Scientist: The target is KhpA, an RNA-binding protein from an unclassified Elusimicrobiota bacterium. The site is a chemical mixture: oily side chains from a helix and a strand, a run of glutamates beside them, and lysines scattered among both. How does one antibody surface satisfy all three?

The target chain: MKEAMCYLLNNLLEKREQAEIEYEEQGSISRFKIKVDPADRGKIIGKDGKIIRSLRNIFSIVGRKNNKKVFIEIV

The starting Fv, VH then VL: VH: EVQLQQSGAELVKPGASVKLSCKASGYDILFYPMHWVKQRPGRGLEWIGRINPFFDFTKYNLKFKSKATLTVDKPSSTAYMQLSSLTSEDSAVYYCARKYNLLISVLAYWGQGTTLTVSS VL: QAVVTQESALTTSPGETVTLTCRSSTGAITTSNYANWVQEKPRHLFTGLIGGTSNRLPGVPARFSGSLIGNKAALTITGAQTEDEAIYFCALYGGTRYVFGGGTKLTVL

The predicted pose of the binder on its target:
Amino acid sequence: MKEAMCYLLNNLLEKREQAEIEYEEQGSISRFKIKVDPADRGKIIGKDGKIIRSLRNIFSIVGRKNNKKVFIEIV
Amino acid sequence: EVQLQQSGAELVKPGASVKLSCKASGYDILFYPMHWVKQRPGRGLEWIGRINPFFDFTKYNLKFKSKATLTVDKPSSTAYMQLSSLTSEDSAVYYCARKYNLLISVLAYWGQGTTLTVSS
Amino acid sequence: QAVVTQESALTTSPGETVTLTCRSSTGAITTSNYANWVQEKPRHLFTGLIGGTSNRLPGVPARFSGSLIGNKAALTITGAQTEDEAIYFCALYGGTRYVFGGGTKLTVL
């Protein structure tokens, strides 16, 4: 799960040096918080939110396999 | 509880290298960049650099770019700073430190410091 | 690059209000500089106080507040206490890097 997020963001973002990611688990909840350079914000959200929705769907599926509810927040 | 435990004091000769360590506990070191800071008496604090192990990026203060090398060993949750070609100007207390979180930028969590003395 | 300047020393008394300031050589400090403050007590004990100009960390006493005053960032201690005797560092944050000031030694007598 963490490695998949690393792979996706490294291929999606242009200004990775400016990017930060936080991960926290509390019980059955896993939360990713992602801060990116303003120039990359549109890349992670995508047209009509399609990219961020796809990320949330993928990690929701992976989370269920590990008994985790996964939240992804773009800050 | 977030804790940063640094290695003990070092006494070294000019021209040598030293590797300082910072063991992190209470969080996953992969997700939080580690900062390194130099303190000399009467000279305040100098930011040396940070390492972001998630994106495998390291950013240095230009003053320290040829002096310091930052690495992280994730299995041991330990960050390292190697200082090379030591001179008396490198005698200082060195800290590892971490931001509170993404939103609040203050270095909230500090190691206890490692005193480095470079003496002939 | 930027030089961050602080008062080298200030003296106050218990119960008094004291304001420490932080100035940048490159211009006025704004919210975009994310001014932050740390406290150093004896034996290299560092504690984060305030980030993003005014956001006090959990556990930091309410007497500590951060603000912008004119072209400077400010740390105000309303009702100073003897345990507030320490060195206070201001820093500006640029998204990856910090630029620290020289620190202010606050004496409480």

Colleague: By matching each patch separately. In the starting model, VH does nearly all the work. F54 in CDR-H2 packs on the target's M5, C6 and I21, and its neighbour F55 on L9, L13, R16 and A19. In CDR-H1, F31 covers K2, I21, Y23 and F32. Opposite charges pair up: D28 with the target's K2, R50 and K99 with E20, K59 with E17. L102 in CDR-H3 packs on E20, E22, K33 and K35. Numbering runs sequentially along each chain. Structures and binding effects alike are computed by a structure prediction model that judges its own interfaces; nothing here is measured.

Scientist: Start with VH R50->G/N101->S. R50, in CDR-H2, makes a salt bridge with the target's E20 and a hydrogen bond to the backbone of E17. N101, in CDR-H3, only grazes E22. What happens?

Colleague: The predicted effect is positive, so this design becomes the parent. That is surprising from R50's contacts alone, since G50 touches nothing steadily and S101 still just grazes E22. Elsewhere, though, F54's backbone now hydrogen-bonds to the target's N10, K59 reaches the backbone of E17, and L102 adds packing on I21. Perhaps removing a bulky side chain lets its neighbours settle better, but the two swaps came together and can't be credited separately.

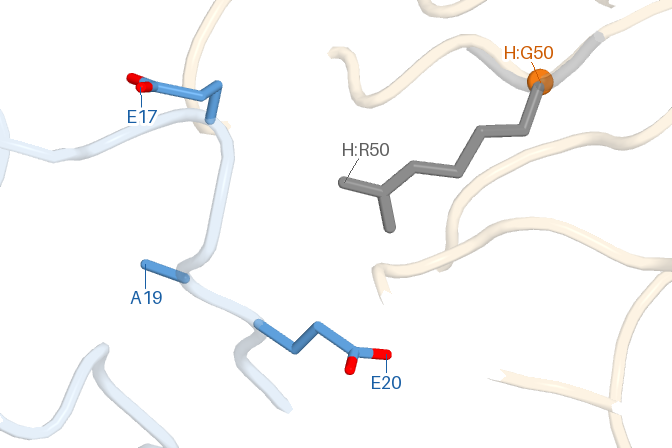
VH R50->G near the target's E17, A19 and E20, with the old side chain in gray, the new one in orange and the target's residues in blue. Dashes in these pictures mark polar contacts in a single prediction; some don't hold up in repeat predictions, and the text doesn't count them.

Scientist: Next, VH F54->E/F55->H. Both phenylalanines sit at the tip of CDR-H2, against the target's M5, C6, L9, L13 and I21.

Colleague: This design is far less likely to bind, by the model, and the parent stays. The prediction no longer settles on a reliable arrangement, so there are no new contacts to read. A plausible reason is that a charged and a polar side chain replace two oily ones on an oily surface. Which swap hurts more is unknown.

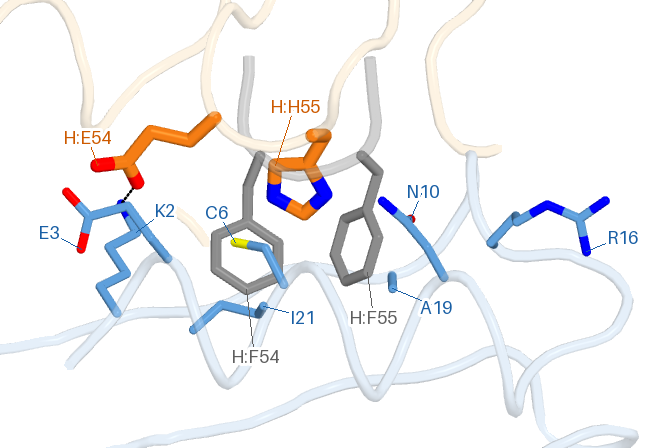
VH F54->E and F55->H near the target's K2, E3, C6, N10, R16, A19 and I21.

Scientist: What if position 54 stays oily? Take VH F54->L/S101->L, where S101 is the small CDR-H3 residue grazing the target's E22.

Colleague: It is predicted to be very harmful, and the parent is unchanged. Again the model finds no dependable pose. Leucine is oily but smaller than phenylalanine and has no ring, so it may fill the space by M5, C6, L9 and I21 less well. The added leucine at 101 could equally be to blame.

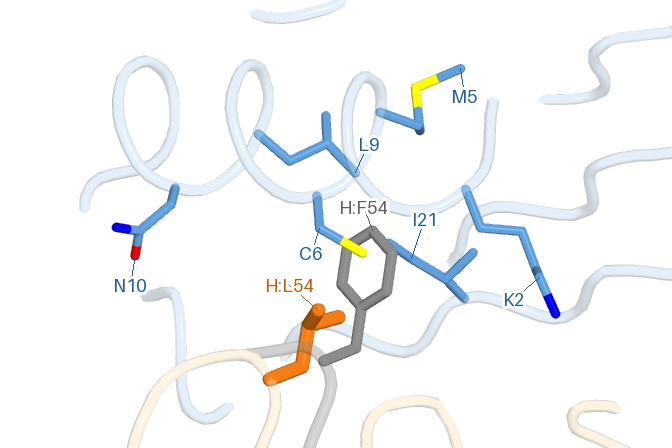
VH F54->L near the target's K2, M5, C6, L9, N10 and I21.

Scientist: Now the light chain: VL T96->F, in CDR-L3. T96 packs on the target's E20.

Colleague: That swap is predicted to boost binding, and F96 is carried into the parent. The contacts don't explain it: F96 touches E20 more lightly than T96 did, and no new partner appears.

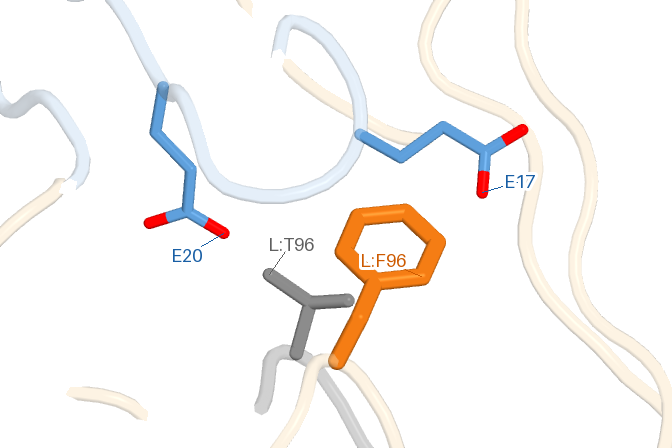
VL T96->F near the target's E17 and E20.

Scientist: Back to CDR-H2 with VH F57->N/S101->N. F57 packs on the target's R16 and E17.

Colleague: The predicted effect is negative, and the parent holds. N57 gains a hydrogen bond to the backbone of E17 and still packs on that residue, but contact with R16 goes. N101 grazes E22 much as S101 did, while L102 picks up V75. One reading is that the lost aromatic surface outweighs the new bond, though the pairing leaves that open.

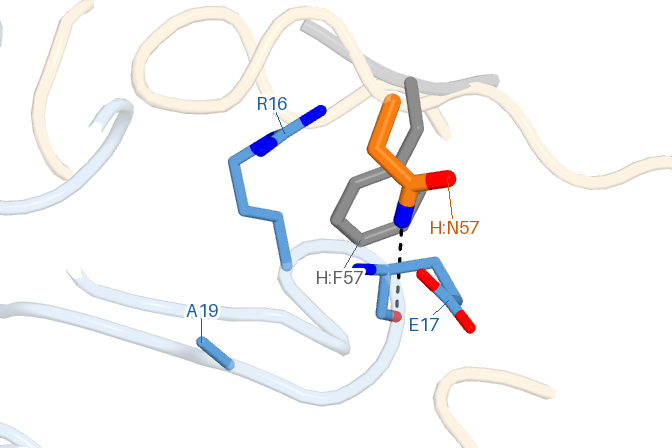
VH F57->N near the target's R16, E17 and A19.

Scientist: Then VH F55->R on its own. F55 lies over the target's L9, L13, A19 and I21, with R16 and E20 alongside.

Colleague: Binding is predicted to diminish sharply, so F55 stays in the parent. The confident pose disappears, and here a single swap is responsible. Arginine could in principle meet E20, but it also brings positive charge to an oily patch and to R16, which likely costs more.

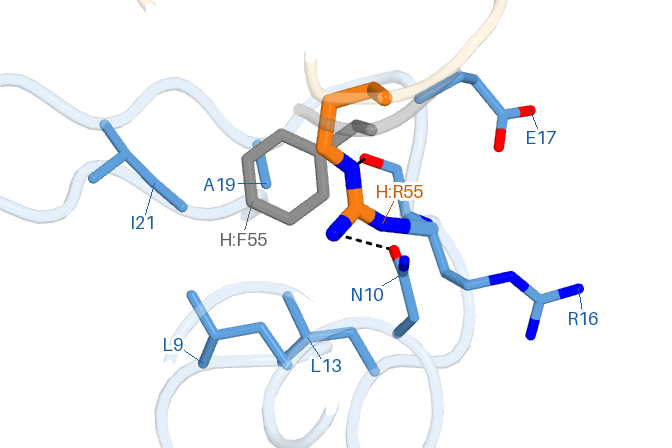
VH F55->R near the target's L9, N10, L13, R16, E17, A19 and I21.

Scientist: VH D28->Y/F57->D moves an acid from one loop to another. D28, in CDR-H1, pairs with the target's K2; F57 packs on R16 and E17.

Colleague: By the model, this design is much less likely to bind, and the parent remains. No trustworthy pose survives. Tyrosine can't replace the salt bridge to K2, and D57 would put negative charge beside the target's E17. Either could matter; the trial doesn't separate them.

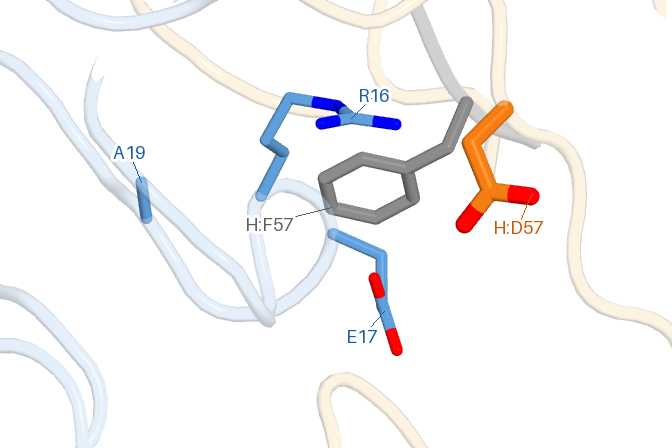
VH F57->D near the target's R16, E17 and A19.

Scientist: What about VH K59->S? K59, in CDR-H2, hydrogen-bonds to the backbone of the target's E17.

Colleague: It is predicted to be harmful, though the pose isn't lost, and K59 stays. S59 makes no lasting contact with the target. The shorter, uncharged side chain probably can't replace what lysine offers next to an acid.

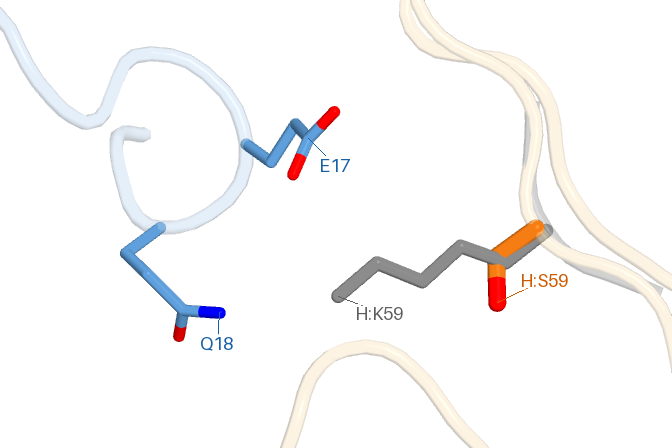
VH K59->S near the target's E17 and Q18.

Scientist: Try VH N52->Y/L102->I. N52, in CDR-H2, just brushes the target's A19 and E20. L102, in CDR-H3, packs on E20, I21, E22, K33 and K35, and its backbone bonds to E22.

Colleague: This pair is predicted to be helpful, and both swaps join the parent. Y52 packs on E20 and hydrogen-bonds to the backbone of I21. I102 keeps every contact L102 had. K59 also packs on E17, while F55 loses L9 and F57 loses R16. The visible gain is mostly at Y52, whose larger, polar-tipped ring can both pack and bond, but the trial doesn't rule out a contribution from I102.

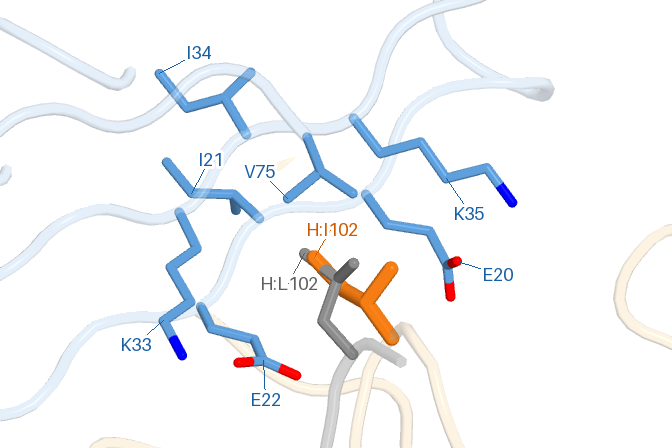
VH L102->I near the target's E20, I21, E22, K33, I34, K35 and V75.

Scientist: Then VH Y52->K, which puts a positive charge near the target's glutamates.

Colleague: The predicted effect is negative, and Y52 stays in the parent. K52 isn't idle: it hydrogen-bonds to the backbones of R16, E17 and A19, and F57 regains R16. But the packing on E20 and the bond to I21 are gone. Losing the aromatic ring may cost more than the new bonds return.

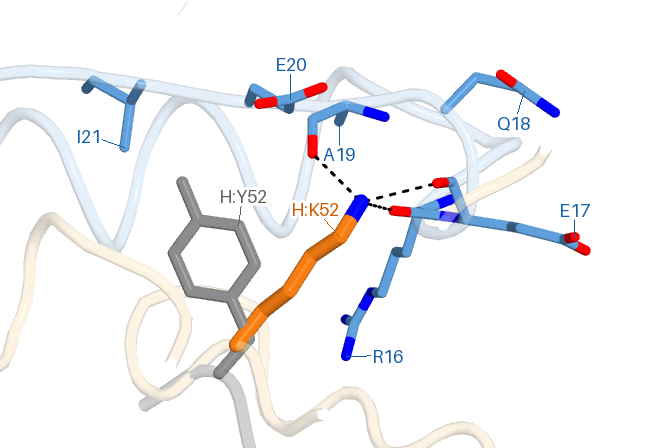
VH Y52->K near the target's R16, E17, Q18, A19, E20 and I21.

Scientist: VH D28->S/Y52->F keeps the ring at 52 but drops its hydroxyl, and it takes the charge off position 28, opposite the target's K2.

Colleague: Binding is predicted to fall steeply, so the parent is kept. The model has no firm pose to offer. F52 can't make Y52's side-chain hydrogen bond to I21, and S28 can't form a salt bridge with K2. Both losses are plausible causes, and they arrive together.

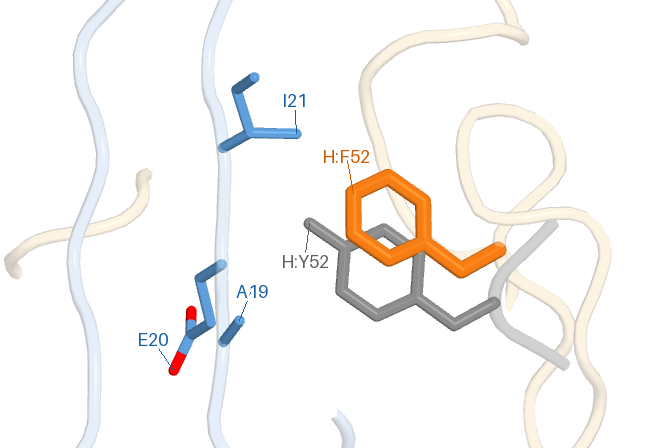
VH Y52->F near the target's A19, E20 and I21.

Scientist: VH Y32->N/F57->Y next. Y32, in CDR-H1, packs on the target's E22 and hydrogen-bonds to the backbone of Y23. F57 packs on E17.

Colleague: It is predicted to be very harmful, and the parent is unchanged. N32 has no steady contact with the target, whereas Y57 keeps E17 and adds a hydrogen bond to its backbone. The contacts therefore point to the lost tyrosine at 32, without proving it.

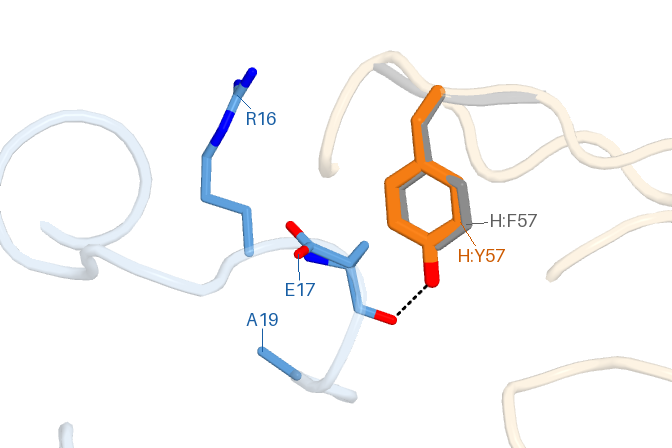
VH F57->Y near the target's R16, E17 and A19.

Scientist: And VH Y32->D/F57->Y, with an acid at 32 instead?

Colleague: Far less likely to bind, by the model; the parent stands. This time the pose itself becomes unreliable. D32 would place negative charge near the target's E22, a likely clash of like charges. Since F57->Y is present here too, its share remains unknown.

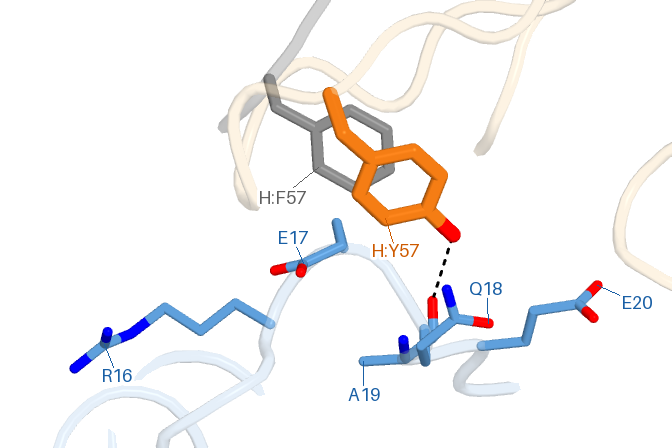
VH F57->Y near the target's R16, E17, Q18, A19 and E20.

Scientist: VH S101->R, alone, offers a long positive side chain to the target's E22 and E24.

Colleague: The swap is predicted to diminish binding, and S101 remains. R101 does pack on E22 and form a salt bridge with E24, but it also lies close to the target's K33, another positive charge. That repulsion may offset the gain, though the contacts don't settle the matter.

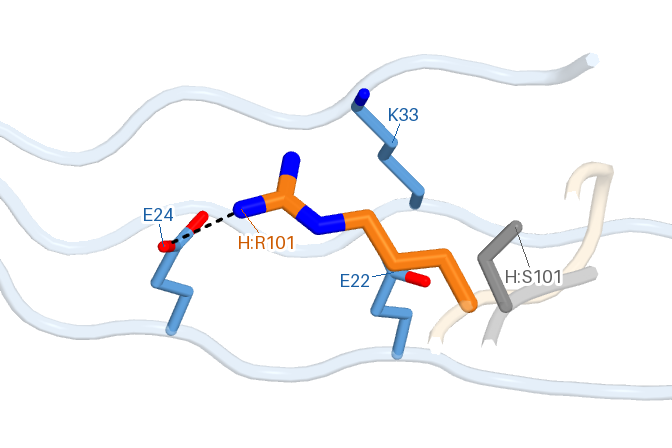
VH S101->R near the target's E22, E24 and K33.

Scientist: VH D28->R/I102->R puts arginine in two loops: opposite the target's K2, and where I102 packs on I21, E22, K33 and K35.

Colleague: Its predicted effect is strongly negative, and the parent stays. No confident arrangement is left. Each arginine would sit near target lysines, so repulsion is a reasonable suspect at both positions, with no way to divide the blame.

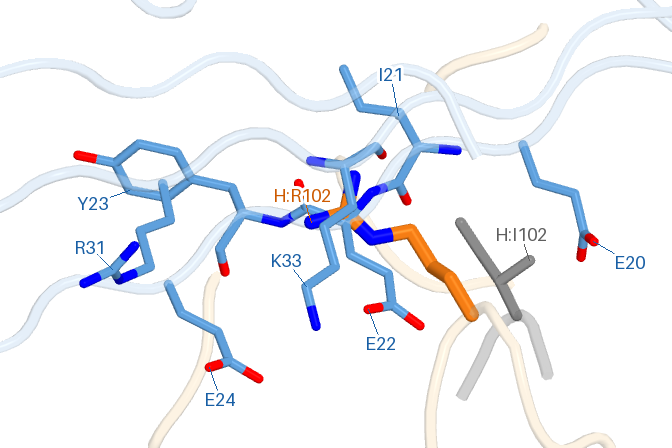
VH I102->R, laid onto the earlier design's pose, near the target's E20, I21, E22, Y23, E24, R31 and K33.

Scientist: VH F31->L is a milder change. F31, in CDR-H1, packs on the target's K2, I21, Y23 and F32.

Colleague: Even so, it is predicted to be very harmful, and F31 is kept. L31 still packs on K2 and Y23 but loses I21 and F32, and Y32 loses its bond to the backbone of Y23. F55 regains L9 and F57 regains R16, without rescuing the design. Leucine's smaller, ringless side chain probably covers too little.

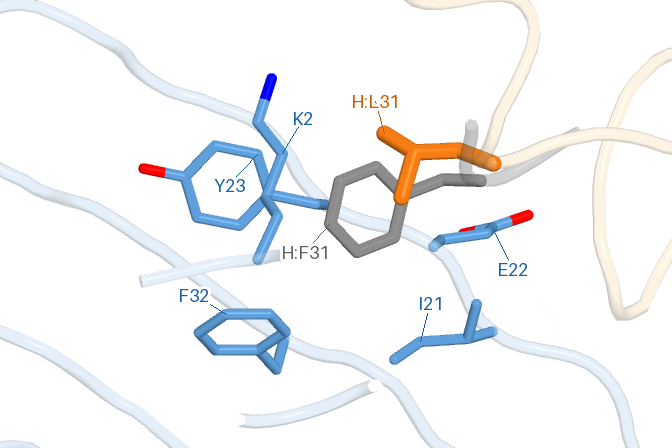
VH F31->L near the target's K2, I21, E22, Y23 and F32.

Scientist: And VH I102->T, similar in size but more polar?

Colleague: The model makes this design much less likely to bind, so I102 stays. T102 packs on E20 and E22 and hydrogen-bonds to E22, but contact with I21, K33 and K35 is gone. Y32 also loses both its packing on E22 and its bond to Y23. Swapping an oily side chain for a more polar one probably weakens the packing here.

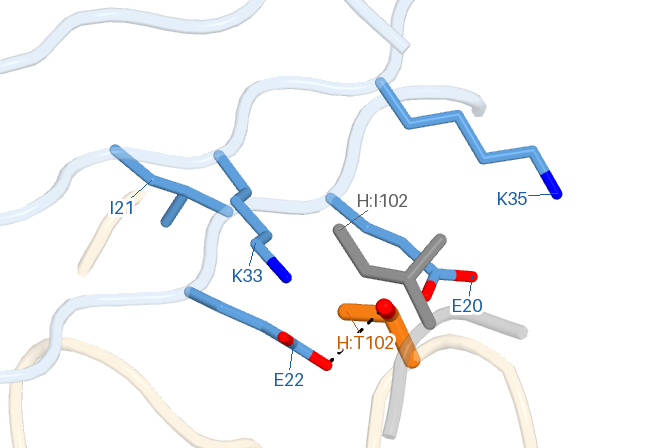
VH I102->T near the target's E20, I21, E22, K33 and K35.

Scientist: So which design stands at the end, and what does it teach?

Colleague: The best is the parent carrying VH R50->G, N52->Y, N101->S and L102->I with VL T96->F. It is predicted to bind far better than the start; whether it really binds is unknown.

The final Fv, VH then VL: VH: EVQLQQSGAELVKPGASVKLSCKASGYDILFYPMHWVKQRPGRGLEWIGGIYPFFDFTKYNLKFKSKATLTVDKPSSTAYMQLSSLTSEDSAVYYCARKYSILISVLAYWGQGTTLTVSS VL: QAVVTQESALTTSPGETVTLTCRSSTGAITTSNYANWVQEKPRHLFTGLIGGTSNRLPGVPARFSGSLIGNKAALTITGAQTEDEAIYFCALYGGFRYVFGGGTKLTVL

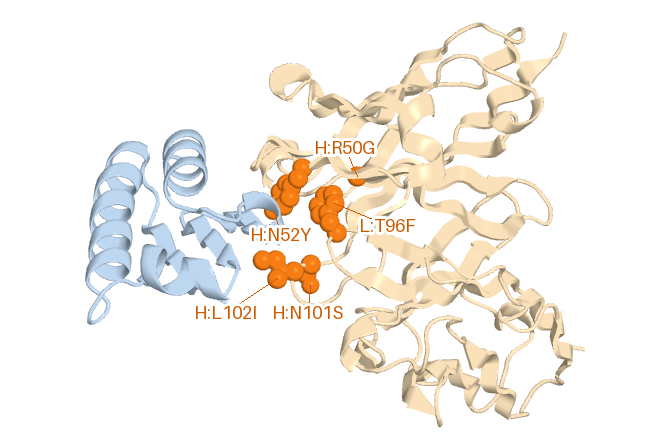
The whole final complex, with the target in pale blue, the binder in pale orange, and the side chains that differ from the start as orange spheres.

Scientist: What does this target want from a binder?

Colleague: The predictions favor an oily, largely aromatic core on VH. F31 and F55 have the clearest support, since single swaps there were severe. F54 probably belongs with them, though it was only changed alongside other residues. Position 102 wants an oily side chain: isoleucine serves, and threonine alone is very costly.

Around that core, tyrosine suits 52, where it packs on the target's E20 and bonds to I21; lysine is a weaker substitute. Y32 looks valuable, and so does F57, but neither was tested alone. Lysine at 59 suits the target's E17. An acid at 28 suits K2, though every swap there came with another. K99 pairs with E20 throughout and was never varied.

Keep 101 small: arginine there is predicted to hurt despite its new salt bridge. Glycine at 50 is acceptable, at least beside S101. Phenylalanine at VL 96 is favored for reasons the contacts don't show.

Above all, avoid putting charge into the oily core, or like charges beside the target's lysines and glutamates. And don't judge a swap by the bonds it gains: several designs gained one and were still predicted to be worse.